# Designing a nanobody against phosphocarrier protein HPr

The target is phosphocarrier protein HPr from Vibrio breoganii.

Target sequence: MKKFQDVVIGDANGLHTRPAAKLAKKASEFKSDITLFYRDGSANAKNLKDIVDLRVQGNATVALSAEGPDSEQALTDLRDLLKEA

Starting nanobody, numbered sequentially along the chain: QVQLVESGGGLVRPGGSLRLSCAASGSISRFSAMGWYRQAPGKQRELVARIFGRDITQYADSVKGRFTISRDNAKNAVYLQMNSLKPEDTAVYYCNARRFGPDDLDYWGQGTQVTVSS

Predicted starting complex, target first:
Amino acid sequence: MKKFQDVVIGDANGLHTRPAAKLAKKASEFKSDITLFYRDGSANAKNLKDIVDLRVQGNATVALSAEGPDSEQALTDLRDLLKEA
Amino acid sequence: QVQLVESGGGLVRPGGSLRLSCAASGSISRFSAMGWYRQAPGKQRELVARIFGRDITQYADSVKGRFTISRDNAKNAVYLQMNSLKPEDTAVYYCNARRFGPDDLDYWGQGTQVTVSS
């Protein structure tokens, strides 16, 4: 099952290494394929380097997609994580 | 600035098909997503379909299996194939191009009317 969620990043400094690592660790707990979209790029949300390379700025909007058996719970948890300052 | 121009709307009977086109004045590869929204009288505008990059697609539940979004980078255009149309699909359909980022750019076309009626 494929699900989507637009999320405003809560961290004022964006998805730098520490919040990117938290995202990747949490995303890796799910079976779903999870993709993060920002500007004209995308990242595998389970891959720290891919996330950091997007250079997501603070207070920016991103989109998440999750495809798999746990996609709804994955997006719920990841949305809540990304909203945390 | 980017201009979006929709075409292909019209009147069709239930069960019919239409194909909407959205031509962009700028490169569509620069956007995070392109898509189609619709607004029926007395209702809020709702997402119909979005395409991220080349092949990741999102659909409203009400149109899954009936509508298909696609893009053609060579023609700088996005399409919505609408099959098995129902009266509840009647709305103005808007093309949208969104770039997530600090500016959070959000461009809209003027809309094209789709009417599904006996």

The structures here are computed rather than measured, so every effect on binding is a prediction too.

Trial 1. The swaps are R30Q and I56V. The binder's Arg30, in CDR1, only grazes HPr's Asp40, while Ile56, in CDR2, rests against HPr's Phe4 and Phe37. The pair is superior by the score and becomes the template, the design that further swaps build on. Gln30 stays peripheral, and Val56 reaches both aromatic rings with one carbon fewer. A compact side chain may suit this patch, though either swap could be responsible.

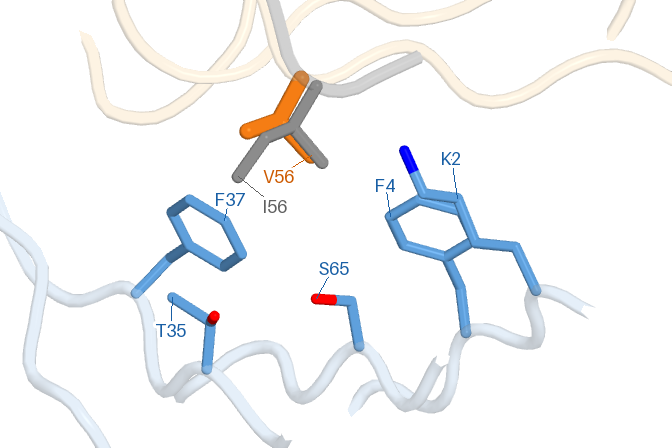
I56V beside HPr's Phe4 and Phe37, with the old side chain in gray, the new one in orange and target residues in blue. In every panel, a dashed line is a polar contact in that particular model; the discussion ignores those that don't recur across predictions.

Trial 2. R50K comes with D104E. Arg50 forms a salt bridge with HPr's Asp6, and Asp104 has no lasting contact with the target. By the score, this variant is inferior to the template. Lys50 loses the bridge, although the binder's Arg98 now pairs with Asp6 and Glu104 meets HPr's Thr61. Lysine keeps the charge but may lack the reach of arginine and its broad hydrogen-bonding tip.

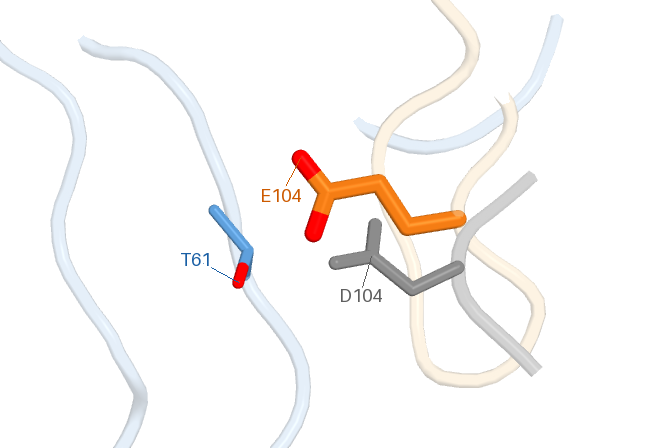
D104E next to HPr's Thr61.

Trial 3. V56W and R99F add aromatic rings. Val56 sits against HPr's Phe4 and Phe37, and Arg99, in CDR3, lies along HPr's Arg39 despite their shared positive charge. The result is far inferior by the score. Trp56 touches the target's Thr35 and Phe37 but leaves Phe4. Phe99 still meets Arg39, yet the binder's Ser32 loses its backbone-to-backbone hydrogen bond to that residue. The added bulk may shift the binder enough to outweigh any relief from charge repulsion.

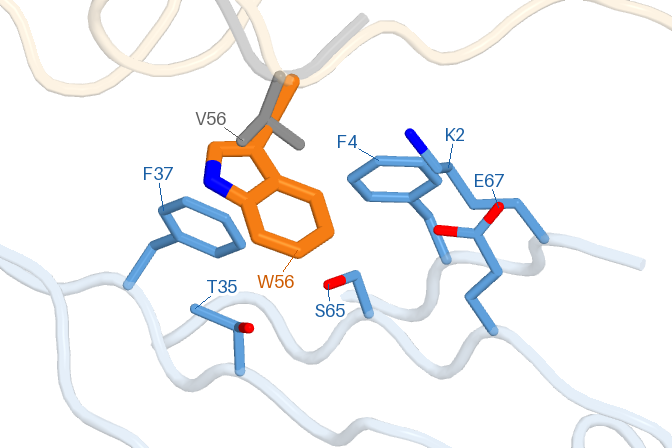
V56W among HPr's Phe4, Thr35 and Phe37.

Trial 4. F100T and P102D both change CDR3. Phe100 lies across HPr's Tyr38, Thr61 and Ala63, with its backbone hydrogen-bonded to that of HPr's Arg39, and Pro102 leans on the target's Gln57. The score rates this design far inferior. It has no reliable modelled pose, so new contacts cannot be assigned. Threonine would cover much less surface than a phenyl ring, and aspartate adds charge while removing proline's stiffness.

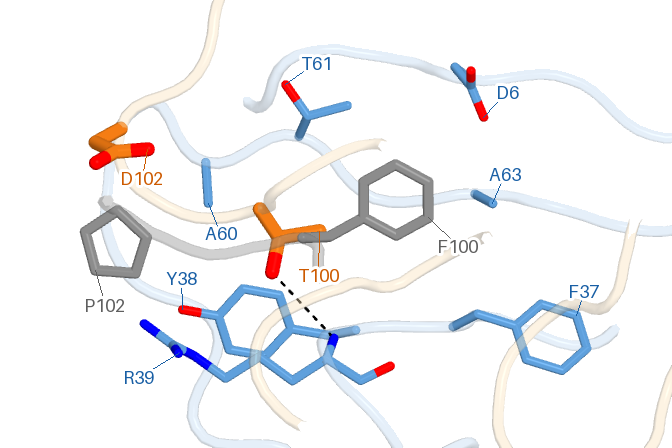
F100T and P102D with HPr's Tyr38, Arg39, Thr61 and Ala63.

Trial 5. F31E and F100L replace two phenylalanines. Phe31 only brushes HPr's Arg39 and Asp40, whereas Phe100 covers the target's Tyr38, Thr61 and Ala63. This pair proves far inferior by the score, and its placement on HPr is uncertain. Leucine is hydrophobic but may be a poor substitute for a flat ring. A glutamate near the target's Asp40 could also be costly.

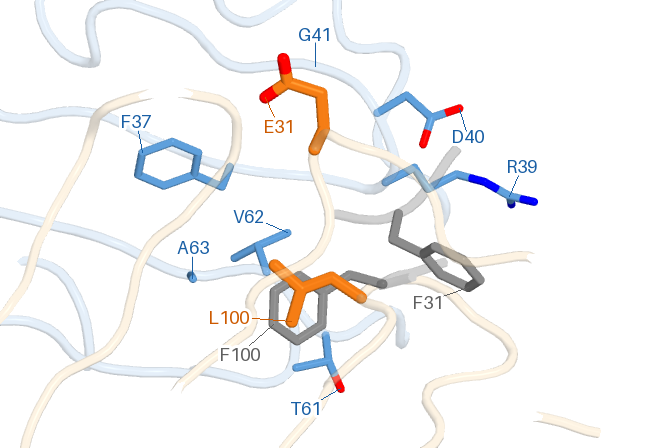
F100L and F31E with HPr's Arg39, Asp40, Thr61 and Ala63.

Trial 6. R50K is now paired with R99L. In the template, Arg50 bridges to HPr's Asp6 and Arg99 lies against HPr's Arg39. The variant is inferior by the score. Leu99 keeps the Arg39 contact, but Lys50 again lets go of Asp6 as the binder's Arg98 steps in. The resemblance to trial 2 makes R50K the likely cause, although it is not tested alone.

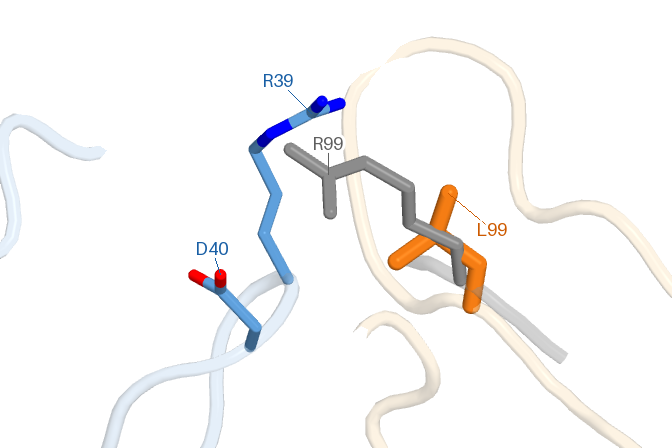
R99L beside HPr's Arg39 and Asp40.

Trial 7. The swaps are F52D and F100V. Phe52 nestles among HPr's Phe4, Phe37 and Ala63, and Phe100 shares that alanine while also covering the target's Tyr38 and Thr61. By the score the design is far inferior, and no dependable pose emerges. Aspartate would bring a charge into a nonpolar patch, and valine would probably leave some of the neighboring surface uncovered.

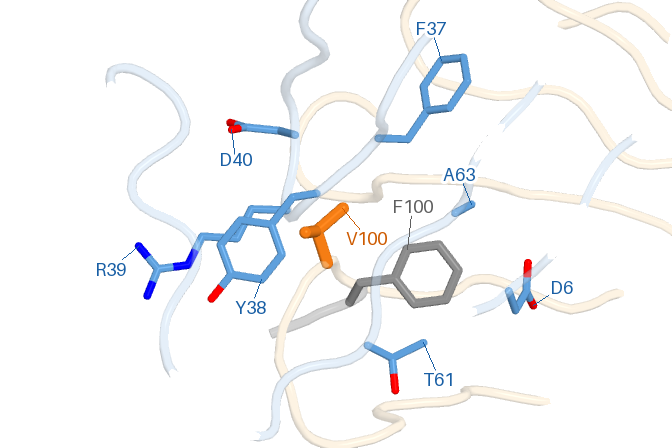
F100V laid onto the template's pose, near HPr's Tyr38, Thr61 and Ala63.

Trial 8. V56T is combined with D103E. Val56 contacts HPr's Phe4 and Phe37, while Asp103 has no regular partner on the target. The variant is about level by the score, and the template stays. Thr56 touches the same two rings, and Glu103 remains free. Threonine is shaped much like valine, which suggests that size matters more than strict hydrophobicity at position 56.

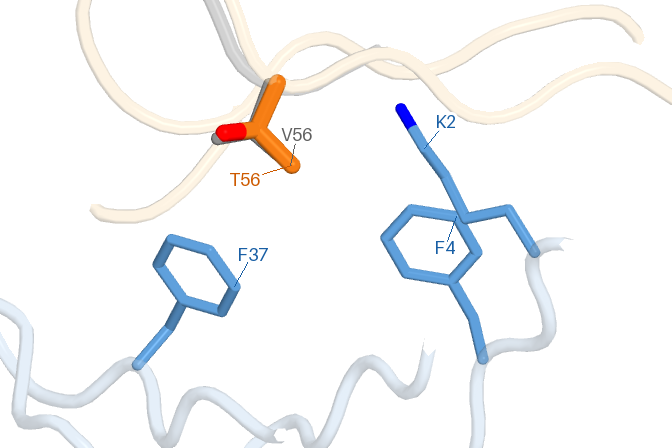
V56T with HPr's Lys2, Phe4 and Phe37.

Trial 9. F100S and P102V alter the CDR3 residues that sit on HPr's Tyr38, Thr61 and Ala63 and on its Gln57, respectively. The outcome is far inferior by the score. The binder cannot be placed with confidence. As in trial 4, a small polar residue replaces the ring at position 100, a plausible cause that cannot be separated from the swap at 102.

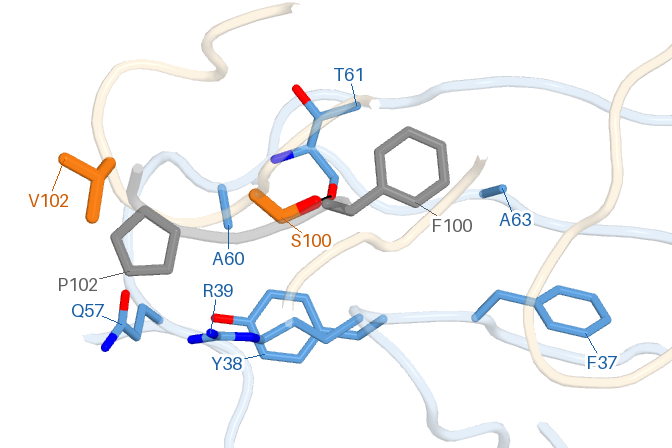
F100S and P102V with HPr's Tyr38, Gln57, Thr61 and Ala63.

Trial 10. F52Y, V56K, G101K and P102R arrive together. Phe52 and Val56 share HPr's Phe4 and Phe37, Gly101 skims its Tyr38, and Pro102 meets its Gln57. The combination is far inferior by the score and yields no trustworthy pose. Three long, positive side chains may be hard to accommodate on a face that already carries Lys2 and Arg39, but no single swap can be blamed.

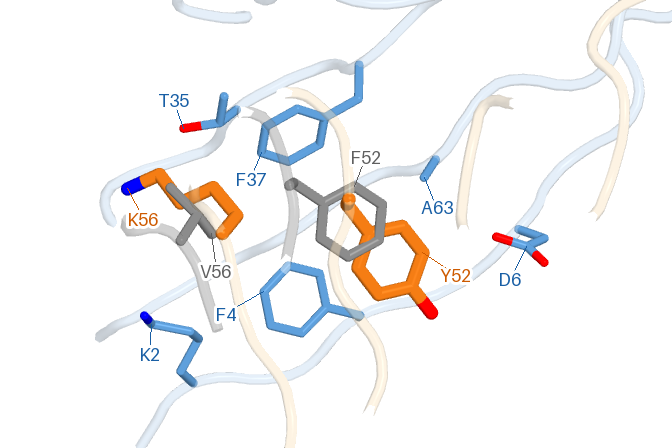
F52Y and V56K near HPr's Lys2, Phe4, Phe37 and Ala63.

Trial 11. G53P adds a proline to CDR2, and P102A removes one from CDR3. Gly53 makes no consistent contact, while Pro102 rests on HPr's Gln57. This design is superior by the score, and both swaps enter the template. Pro53 now presses against the target's Phe37, Ala102 keeps the Gln57 contact, and Phe100 gains one with HPr's Val62. Proline may help by adding nonpolar surface and stiffening CDR2, though the alanine could contribute too.

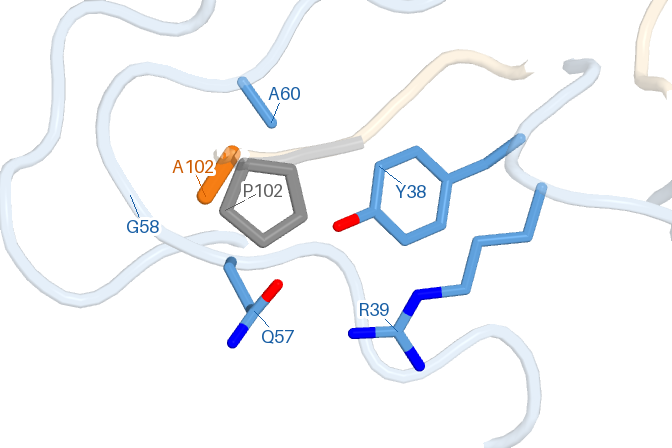
P102A near HPr's Tyr38, Gln57 and Ala60.

Trial 12. The swaps are Q30P, S32Q, R98T and F100L. Gln30 lightly touches HPr's Arg39 and Asp40, as Arg98 does its Asp6 and Thr61. Ser32 and Phe100 both hydrogen-bond to the Arg39 backbone, and Phe100 also covers the target's Thr61, Val62 and Ala63. The score puts the variant far inferior to the template, and its pose is unresolved. A longer side chain at 32 might disturb the close backbone pairing, on top of the loss of the ring at 100.

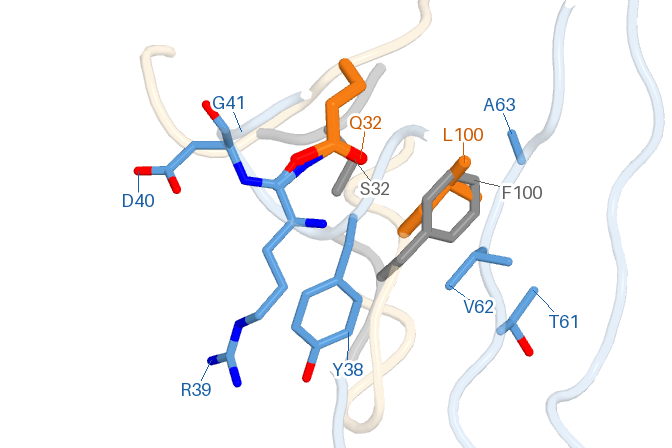
F100L and S32Q with HPr's Arg39, Thr61, Val62 and Ala63.

Trial 13. F52L and R54K both fall in CDR2. Phe52 contacts HPr's Phe4, Phe37 and Ala63, while Arg54 just reaches its Ser42. The pair is far inferior by the score. Leu52 keeps both rings but loses Ala63, and Lys54 behaves much like the arginine. Despite new contacts elsewhere, the binder's Thr57 loses its backbone hydrogen bond to HPr's Lys2, and Phe100 leaves HPr's Val62. Leucine probably fills this space less well than phenylalanine.

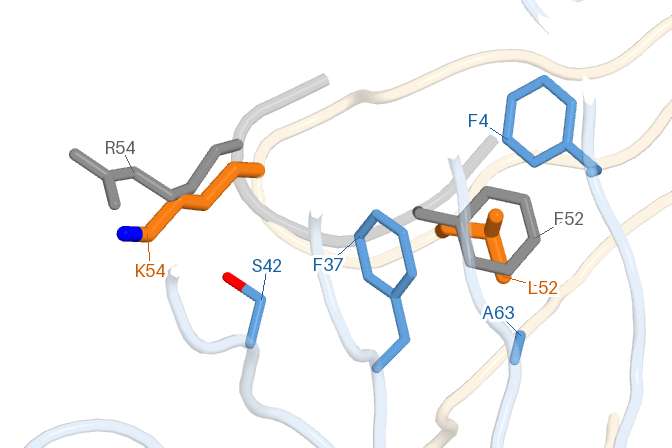
F52L and R54K with HPr's Phe4, Phe37, Ser42 and Ala63.

Trial 14. R99I and F100L change adjacent residues. Arg99 lies along HPr's Arg39, and Phe100 bonds to that residue's backbone while covering the target's Thr61, Val62 and Ala63. By the score, the result is far inferior. Yet Ile99 and Leu100 keep those contacts, Arg98 gains a salt bridge to HPr's Asp6, and Gly101 gains a backbone hydrogen bond to Thr61. The contacts do not explain this drop.

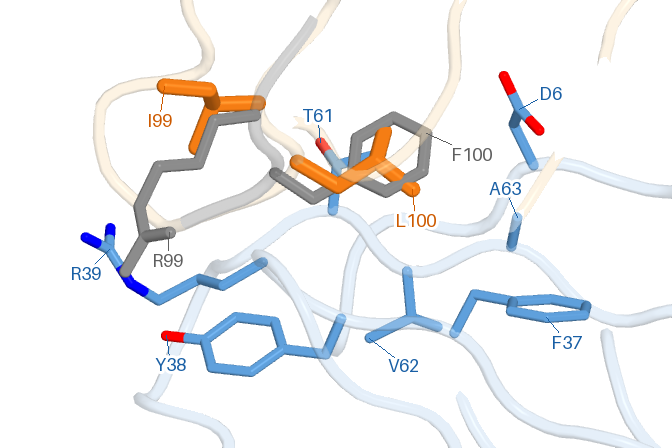
F100L and R99I beside HPr's Arg39, Thr61, Val62 and Ala63.

Trial 15. This trial combines R50G, F52L, R54K and F100I. On the target, Arg50 pairs with Asp6, Phe52 meets Phe4, Phe37 and Ala63, Arg54 grazes Ser42, and Phe100 spans Thr61 to Ala63. The design comes out far inferior by the score, with no convincing placement. Removing a salt bridge and two central rings at once likely leaves too little to hold the interface.

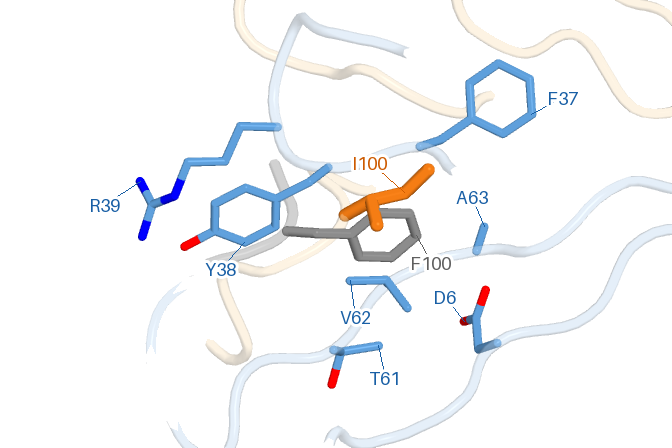
F100I near HPr's Arg39, Thr61, Val62 and Ala63.

Trial 16. R50H and R98W replace two arginines. Arg50 holds the salt bridge to HPr's Asp6, and Arg98 makes glancing contact with that aspartate and the target's Thr61. This variant is far inferior by the score, and its binding geometry is unclear. In the R50K trials Arg98 could take over the bridge, but here neither arginine remains. That, or the bulk of tryptophan, may account for the larger loss.

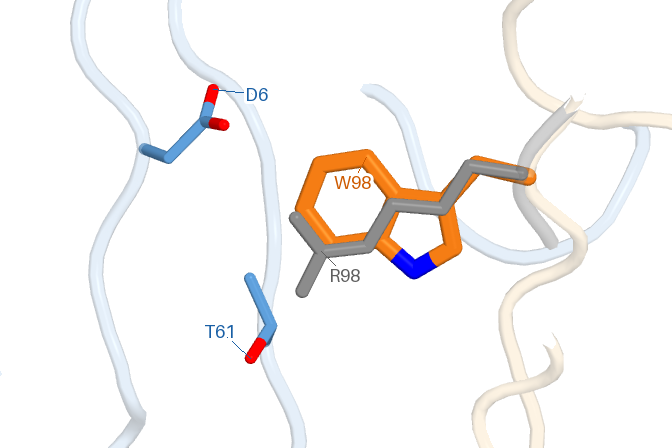
R98W laid onto the template's pose, beside HPr's Asp6 and Thr61.

Trial 17. The swaps are Q30R, which restores the starting residue, M34L, R54K and G101S. Met34 has no steady partner on HPr, and the others touch it only lightly: Gln30 at Arg39 and Asp40, Arg54 at Ser42, and Gly101 at Tyr38, Ala60 and Thr61. The set is superior by the score, and all four swaps are kept. Ser101 now rests against HPr's Arg39, Pro53 reaches its Asp40, and Ala102 forms a backbone hydrogen bond to its Gln57. Contacts at 30, 34 and 54 are unchanged, so serine may be settling CDR3, though its effect is not isolated.

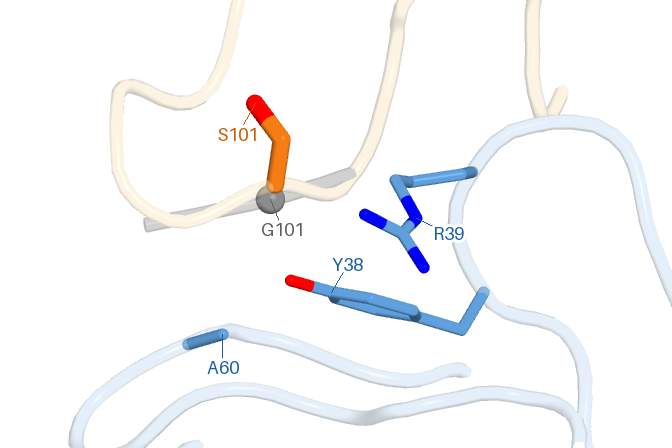
G101S with HPr's Tyr38, Arg39 and Ala60.

The design from trial 17 is the best overall and is far superior to the start by the score. It carries M34L, G53P, R54K, I56V, G101S and P102A, and its interface is predicted with confidence.

Final sequence: QVQLVESGGGLVRPGGSLRLSCAASGSISRFSALGWYRQAPGKQRELVARIFPKDVTQYADSVKGRFTISRDNAKNAVYLQMNSLKPEDTAVYYCNARRFSADDLDYWGQGTQVTVSS

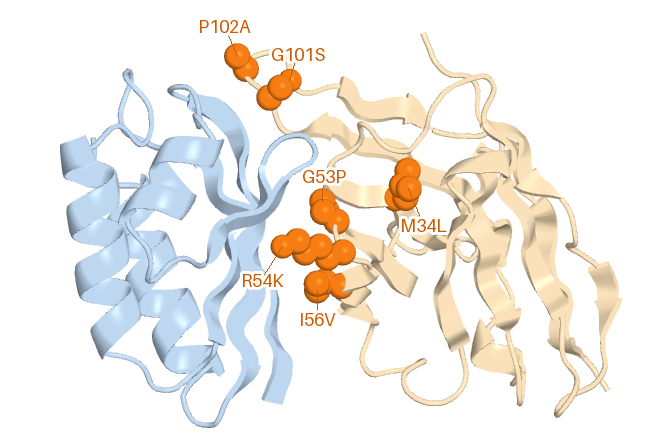
The final complex, with HPr in pale blue, the binder in pale orange and side chains that differ from the start as orange spheres.

For this face of HPr, the predictions favor a binder with phenylalanines at 52 and 100. Phe52 fits against the target's Phe4, Phe37 and Ala63, and Phe100 covers its Tyr38 and Thr61 to Ala63. Every variant that replaces either ring fares far worse, even with leucine, although each carries other swaps too. Polar contacts frame this core: Arg50 pairs with HPr's Asp6, Ser32 and Phe100 bond to the backbone of its Arg39, and Thr57 bonds to its Lys2.

Around the core, the predictions favor compact residues: valine or threonine at 56, proline at 53, serine at 101 and alanine at 102. They argue against bulky or charged side chains at 56, charged ones at 101 and 102, and even a conservative lysine at 50. Arg99 is also best left in place, since no variant that removes its like-charge pairing with HPr's Arg39 improves predicted binding.